User: What surface does this nanobody cover on bacterial large ribosomal subunit protein uL22?

Target: MIVVKNNSVSKSARKVRQVSDLIRRKKVEEALRILRFNDKKEISIMLTKLLNSGLQIASDSEKYDLDNLIVETIEVNEGPTLKRIQPRAQGRAFRIRKRTSYVTVALKEA

Starting binder: DVQLVESGGGLVQPGGSLRLSCAASESLIRRHAMAWYRQGPGEQRELVAVILTRGYPLYADSVKGRFTISRDNAKNMVYLLMSNLRPEDTAVYYCNRVRRLPWGQGTQVTVSS

Structure prediction before any mutation:
Amino acid sequence: MIVVKNNSVSKSARKVRQVSDLIRRKKVEEALRILRFNDKKEISIMLTKLLNSGLQIASDSEKYDLDNLIVETIEVNEGPTLKRIQPRAQGRAFRIRKRTSYVTVALKEA
Amino acid sequence: DVQLVESGGGLVQPGGSLRLSCAASESLIRRHAMAWYRQGPGEQRELVAVILTRGYPLYADSVKGRFTISRDNAKNMVYLLMSNLRPEDTAVYYCNRVRRLPWGQGTQVTVSS
């Protein structure tokens, strides 16, 4: 089993899950195709990079049949909420909250 | 019995290009991820590129942006287009399934002035 993580995702867990639910339990090549054509581009690019990292590890180990790798699990957990002050053109500053996520993907050979 | 026949190697100047070809059985090429490996003098065989069954490619860092792997399932062929070749790319190049089959003879690529 291959595990890859991204703990620096600048999207809420809810938004990430909307995309990750589409690829859970898919073969990795099909998951990559789904992500390529998905409307949520930032999340899809992030997940694509994560899957590419998993494929690279599987390739380098030479233990896996890459055609039979499946996205076994995707865990999306809430990360810290970042509090920022955003300057505005009218001299006012606003406090904003930026939600983050921790994403863990496990790949398994079926 | 499965045989892999690599071809297209040769002597080329630095900065040059070559296209390597891998011929294999119909069922092997169409059904499986295929890869190119290389082995330089006194070195271990290393993975260069992978192409998944539906055409998704992966590359070793040392060749990203310079090499392109492709497949033609109708012709039962896998290709490696090598561009901007460097002396350190000198090696015998092999194709194989990622789970390894008996190695073919390979094809020699030599990059030298």

Model: It covers a helical patch, including target E29, L32, N52, L55 and S59, and an acidic loop from E62 to D67. Nothing here is measured; every structure and change in binding is a prediction. Numbering is sequential along each chain, with no antibody scheme. Each trial modifies the template, the best design so far.

User: Explain what R to T at position 54, Y to Q at position 56 and R to A at position 99 do to binding. In CDR2, R54 touches target E29, and Y56 touches E29, L32 and N52. In CDR3, R99 meets target Y64, D65 and E109.

Model: They are predicted to impair binding severely. No reliable pose emerges, so the new contacts are unknown. Removing an aromatic ring and the salt bridge to target E109 together may cost too much.

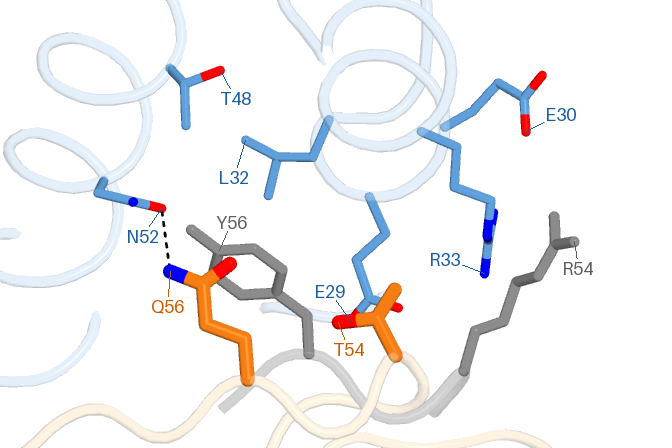
Y to Q at position 56 and R to T at position 54, with old side chains gray, new ones orange and target residues, including E29 and N52, blue. Here and below, any dashes link polar atoms that lie close in one sampled model; the description keeps to bonds found in a majority of the models.

User: Rank R to I at position 54, L to F at position 58 and R to Y at position 99 against the template. Both arginines start with those same contacts, and binder L58 rests against target L55.

Model: The template is expected to bind far more strongly. The variant cannot be placed confidently, and no single mutation can be blamed.

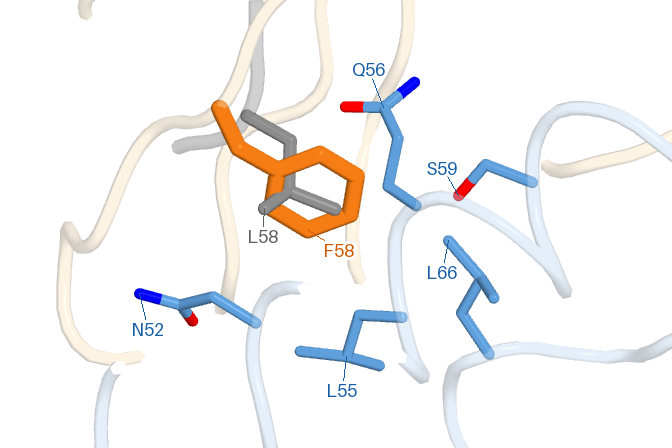
L to F at position 58, near target L55 and Q56.

User: Does the binder lose predicted affinity with A to T at position 33 and V to T at position 50? A33, in CDR1, has a backbone hydrogen bond with target D67, while V50 grazes target S59 and L66.

Model: No, predicted affinity is about the same, and the template stays. T33 adds a hydrogen bond to target D67, T50 remains peripheral, and binder Y56 gains contact with target L55. The new bond may only repay the cost of displacing water.

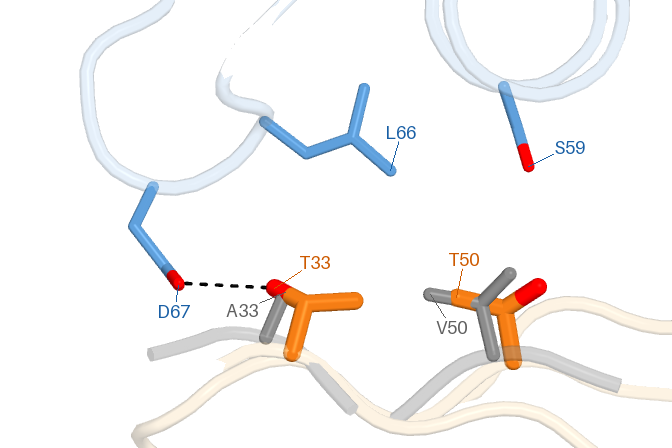
A to T at position 33 and V to T at position 50, with target S59, L66 and D67.

User: Do T to P at position 53 and Y to W at position 56 leave predicted binding unchanged? T53 hydrogen-bonds to target E29 and D67, and Y56 lies against target E29, L32 and N52.

Model: No, modelled binding goes up, and this becomes the template. W56 keeps tyrosine's contacts and reaches target T48, while P53 gives up threonine's hydrogen bonds. Binder H32 gains contact with target D67, and binder R100 bonds to the backbone of target Y64. The larger ring may cover the helices better, and proline may stiffen CDR2, but their contributions are not separated.

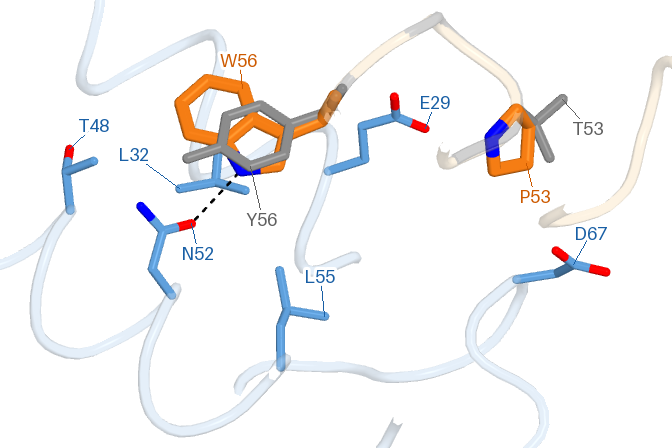
Y to W at position 56 and T to P at position 53, with target E29, T48, N52 and D67.

User: Is modelled binding worse with A to K at position 33, L to R at position 52 and W to M at position 56? A33 meets target L66 and D67, L52 meets target E29, L55 and L66, and W56 covers the helical patch.

Model: Yes, it is predicted to be far worse, with no dependable pose. Long charged side chains probably suit the target's leucines poorly, and methionine lacks tryptophan's broad face.

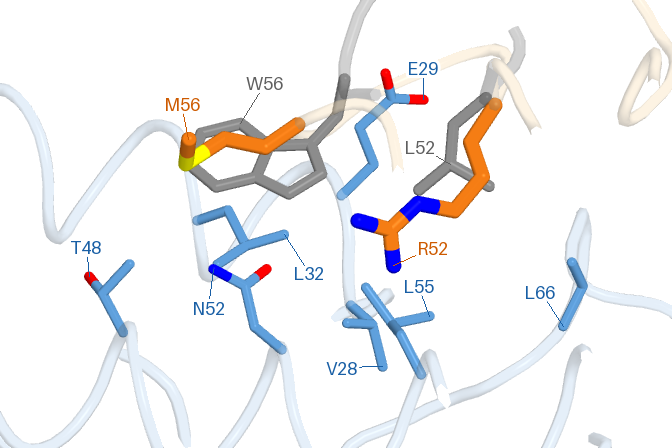
W to M at position 56 and L to R at position 52, laid onto the template's pose near target L32, L55 and L66.

User: What do R to N at position 54 and Y to L at position 59 do? R54 contacts target E29 near the like-charged target R33, and Y59 brushes target Q56.

Model: They sharply impair predicted binding, leaving the pose uncertain. Removing a possible repulsion is not enough, and the contacts do not explain so large a loss.

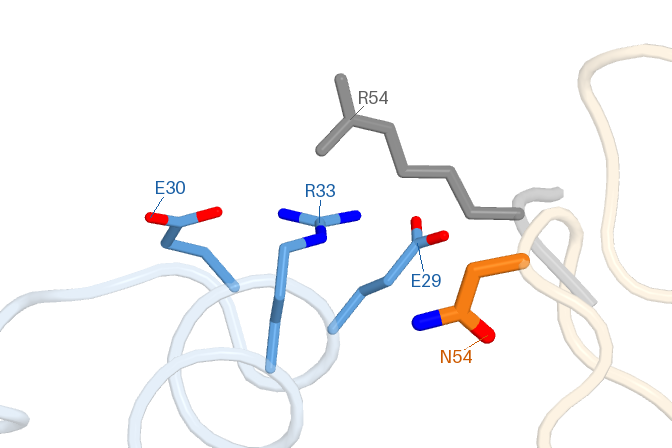
R to N at position 54, beside target E29, E30 and R33.

User: Which is predicted to bind more strongly, the template or a variant with P to M at position 53 and Y to N at position 59? P53 only skims target E29 and D67, as Y59 does target Q56.

Model: The template is predicted to be stronger. M53 gains a backbone hydrogen bond to target E29 and binder V98 meets target L66, but binder H32 no longer rests against target D67. Proline's rigidity may matter more than the added bond.

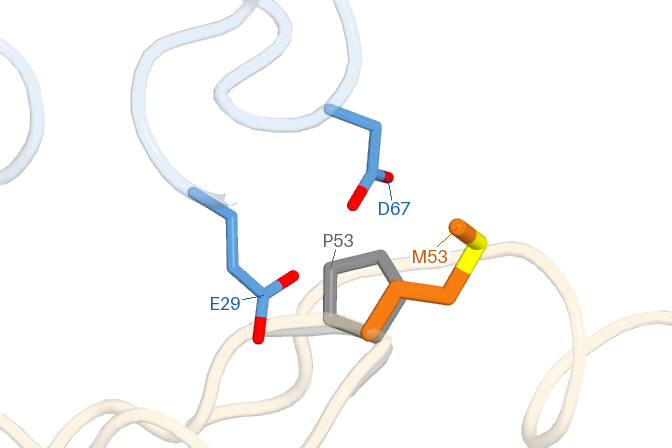
P to M at position 53, with target E29 and D67.

User: Is predicted affinity lost with L to I at position 58, Y to D at position 59 and R to A at position 99? L58 contacts target L55, Y59 grazes target Q56, and R99 now forms a salt bridge with target E62.

Model: Yes, computed affinity falls steeply. All three positions keep their neighbours, but the salt bridge disappears. Removing a positive charge and adding a negative one plausibly hurts against this acidic site.

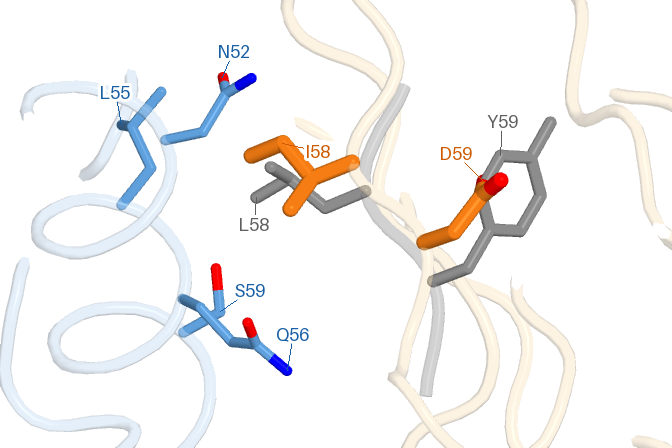
L to I at position 58 and Y to D at position 59, near target L55 and Q56.

User: Is computed binding unchanged by V to F at position 50, L to N at position 52 and L to W at position 58? V50 hardly reaches target S59 and L66. Both leucines touch target L55, with L52 also meeting E29 and L66.

Model: No, predicted binding drops greatly, and no convincing pose remains. The bulky rings may crowd the interface, while asparagine takes away hydrophobic surface.

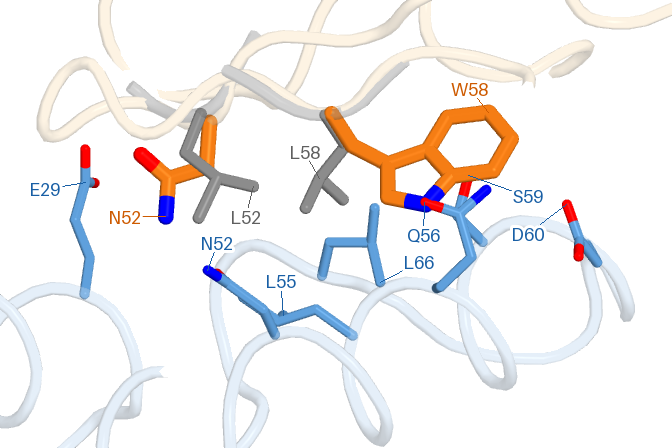
L to W at position 58 and L to N at position 52, laid onto the template's pose near target E29, L55 and L66.

User: Is the binder expected to fare worse with P to F at position 53 and Y to W at position 59? P53 lightly touches target E29 and D67, and Y59 skims target Q56.

Model: Yes, modelled binding is worse. F53 makes a backbone hydrogen bond to target D67, W59 stays marginal, and binder V98 reaches target L66. Binder H32, however, loses its packing and hydrogen bond with D67, again suggesting that proline helps position nearby residues.

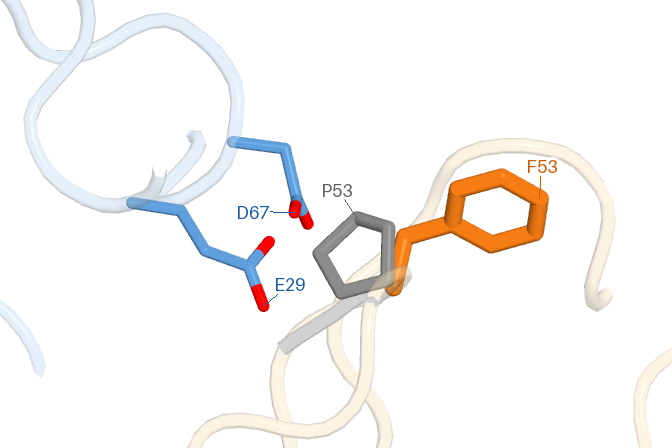
P to F at position 53, with target E29 and D67.

User: Explain the effect of G to H at position 55, L to I at position 58 and R to K at position 100. G55 has a backbone hydrogen bond with target E29, L58 touches target L55, and R100 meets target Y64 and D65.

Model: They are expected to impair binding greatly. H55 keeps the backbone bond and I58 adds contact with target Q56, but K100 loses the bond to target Y64 and scarcely reaches D65. That loss, strain from replacing glycine, or isoleucine's different branching could each contribute.

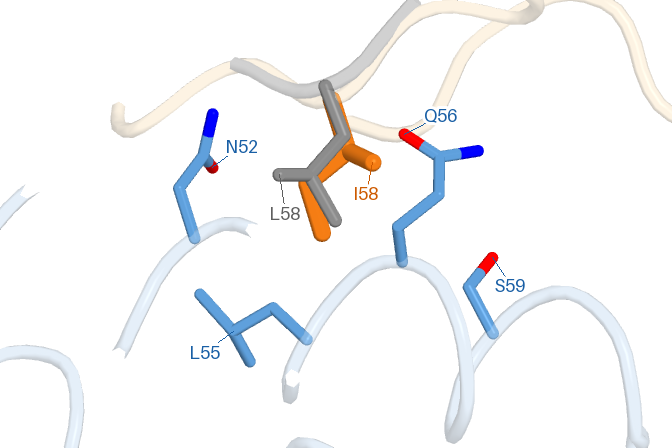
L to I at position 58, with target N52, L55, Q56 and S59.

User: Rank R to F at position 31 plus A to K at position 33 against the template. R31 brushes target D67, and A33 contacts target L66 and D67.

Model: The template has the stronger predicted binding. The variant sits differently, with F31 against target N52, L55 and Q56 and backbone-bonded to S59, and K33 salt-bridged to target E62. These contacts apparently do not make up for leaving the earlier arrangement.

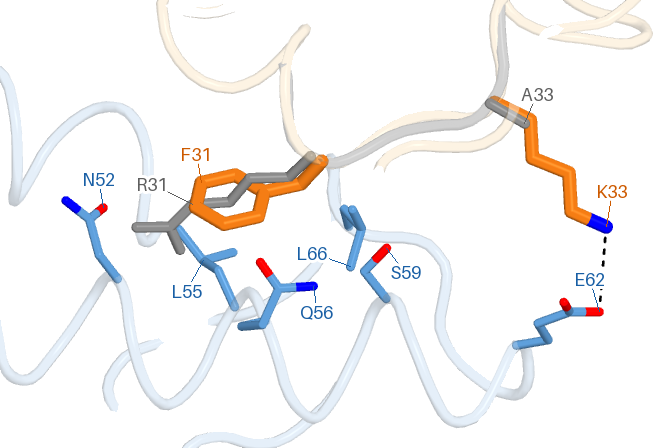
R to F at position 31 and A to K at position 33, with the old binder laid onto the new pose near target L55, Q56 and E62.

User: Do L to E at position 52, P to N at position 53 and Y to S at position 59 cost modelled affinity? L52 lies against target E29, L55 and L66, P53 grazes target E29 and D67, and Y59 brushes target Q56.

Model: Yes, much of the predicted affinity is lost, and the binder has no trustworthy placement. Glutamate would put a negative charge beside target E29 and the leucines, a plausible cause though not an isolated one.

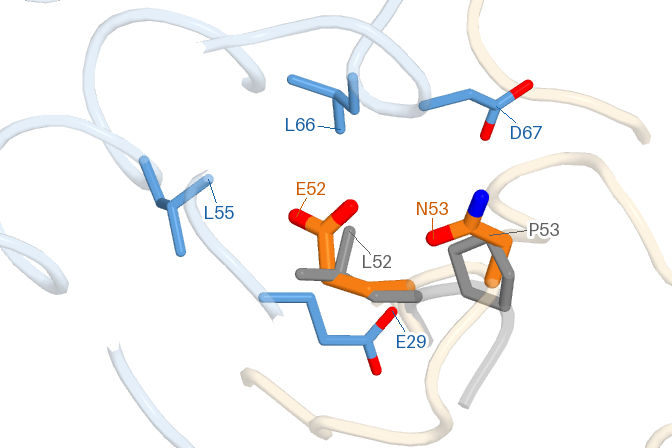
L to E at position 52 and P to N at position 53, laid onto the template's pose near target E29, L55, L66 and D67.

User: Does predicted binding stay the same with H to K at position 32, A to Y at position 33 and R to K at position 97? H32 and A33 hydrogen-bond to target D67, A33 also touches L66, and R97 skims target D65 and D67.

Model: No, computed binding goes far down. Y33 spreads over target D65 to D67, K97 forms a salt bridge with D67, and binder V98 meets target E62, but K32 hardly reaches D67. Losing histidine's contact or accommodating tyrosine may outweigh the additions.

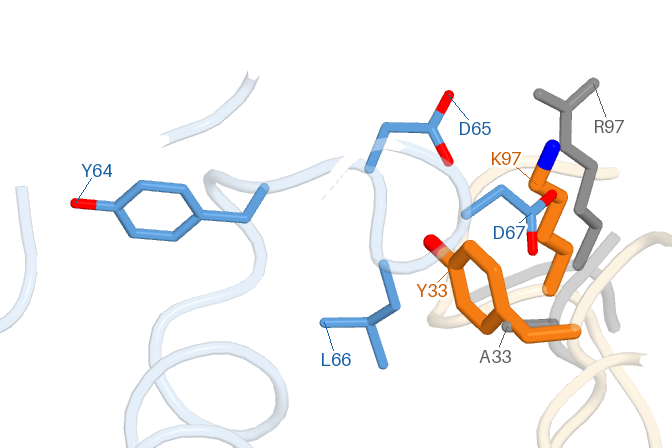
A to Y at position 33 and R to K at position 97, beside target Y64 to D67.

User: Is modelled binding worse with A to T at position 33, V to T at position 50 and L to G at position 101? A33 meets target L66 and D67, V50 grazes target S59 and L66, and L101 has no lasting target contact.

Model: No, it is predicted to be better, and all three mutations enter the template. T33 adds a hydrogen bond to target D67, T50 bonds to target S59, and G101 stays unengaged. Binder L58 and Y59 engage target Q56. Binder R99 reaches target K63 but loses its salt bridge, while binder H32 and L47 lose some packing. Small hydroxyl side chains seem to suit these polar partners, yet the same pair is neutral in the starting binder, so the gain may depend on G101 or the altered CDR2.

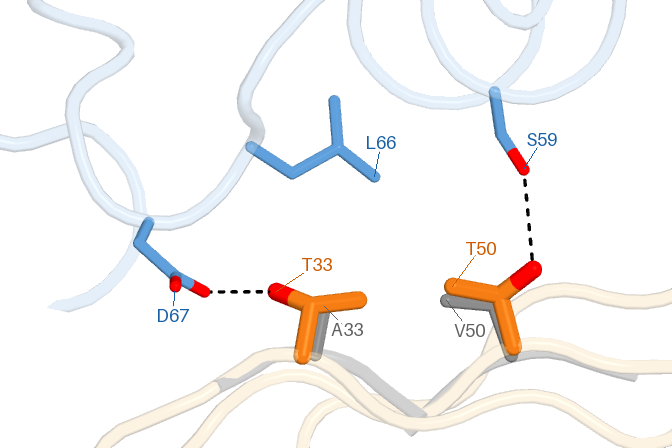
A to T at position 33 and V to T at position 50, beside target S59, L66 and D67.

User: What do R to L at position 54, Y to L at position 59 and V to S at position 98 do to binding? R54 contacts target E29, Y59 has a backbone hydrogen bond with target Q56, and V98 has no consistent partner.

Model: They enhance predicted binding and are carried forward. L54 and L59 keep the same contacts and S98 gains none, so contacts do not explain the improvement. L59 also appears in the N54 variant, which is predicted to be much weaker, suggesting that its accompanying residues matter.

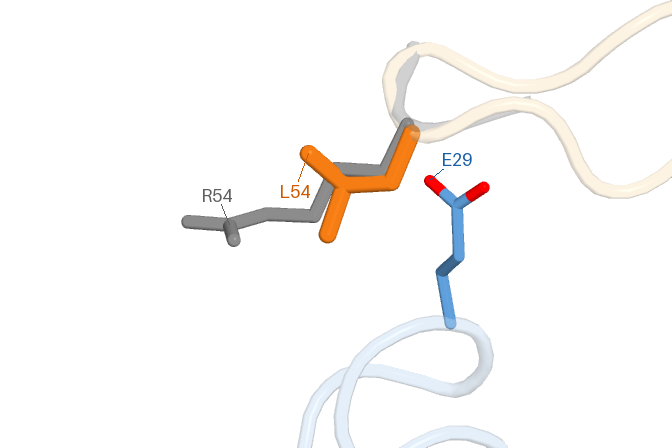
R to L at position 54, beside target E29.

User: Rank P to V at position 53, G to D at position 55 and L to S at position 59 against the template. P53 skims target E29 and D67, while G55 and L59 make backbone hydrogen bonds with target E29 and Q56, respectively.

Model: The template is predicted to bind far more strongly. V53 touches target E29, the new serine keeps its backbone bond, and binder L47 regains target S59. However, D55 loses the bond to E29, and binder W56 no longer lies against it. Repulsion between aspartate and glutamate, or a distorted turn, could be responsible.

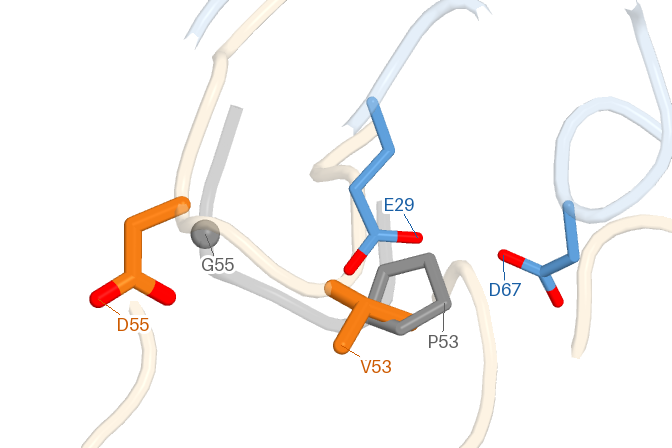
P to V at position 53 and G to D at position 55, with target E29 and D67.

User: Which design is best overall, and what does this target want?

Model: The best carries T33, T50, P53, L54, W56, L59, S98 and G101. It is predicted to bind far better than the starting binder, with a confidently modelled interface.

Its sequence: DVQLVESGGGLVQPGGSLRLSCAASESLIRRHTMAWYRQGPGEQRELVATILPLGWPLLADSVKGRFTISRDNAKNMVYLLMSNLRPEDTAVYYCNRSRRGPWGQGTQVTVSS

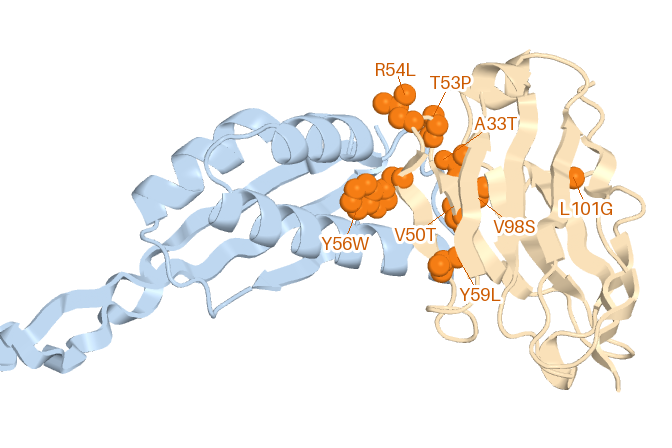
The whole final complex, with the target pale blue, the binder pale orange and side chains that differ from the start as orange spheres.

The predictions favor a largely hydrophobic CDR2 over the target's helices: a broad aromatic at binder position 56 against target E29, L32, T48 and N52, and leucines at binder positions 52 and 58 against target L55. Proline at 53 and glycine at 55 probably shape the turn whose backbone holds target E29, with leucine accepted at 54.

Around that patch, they favor compact hydrogen-bonding side chains: binder H32 and T33 for target D67, and binder T50 for target S59. Binder L59 holds target Q56 through a backbone bond, and the long binder R99 reaches target E62.

They disfavor variants with polar or charged residues at binder position 52, large ones at 33, nonaromatic ones at 56, or replacements for P53, G55, L58 or R99. Because every trial combines mutations, each of these preferences remains an inference.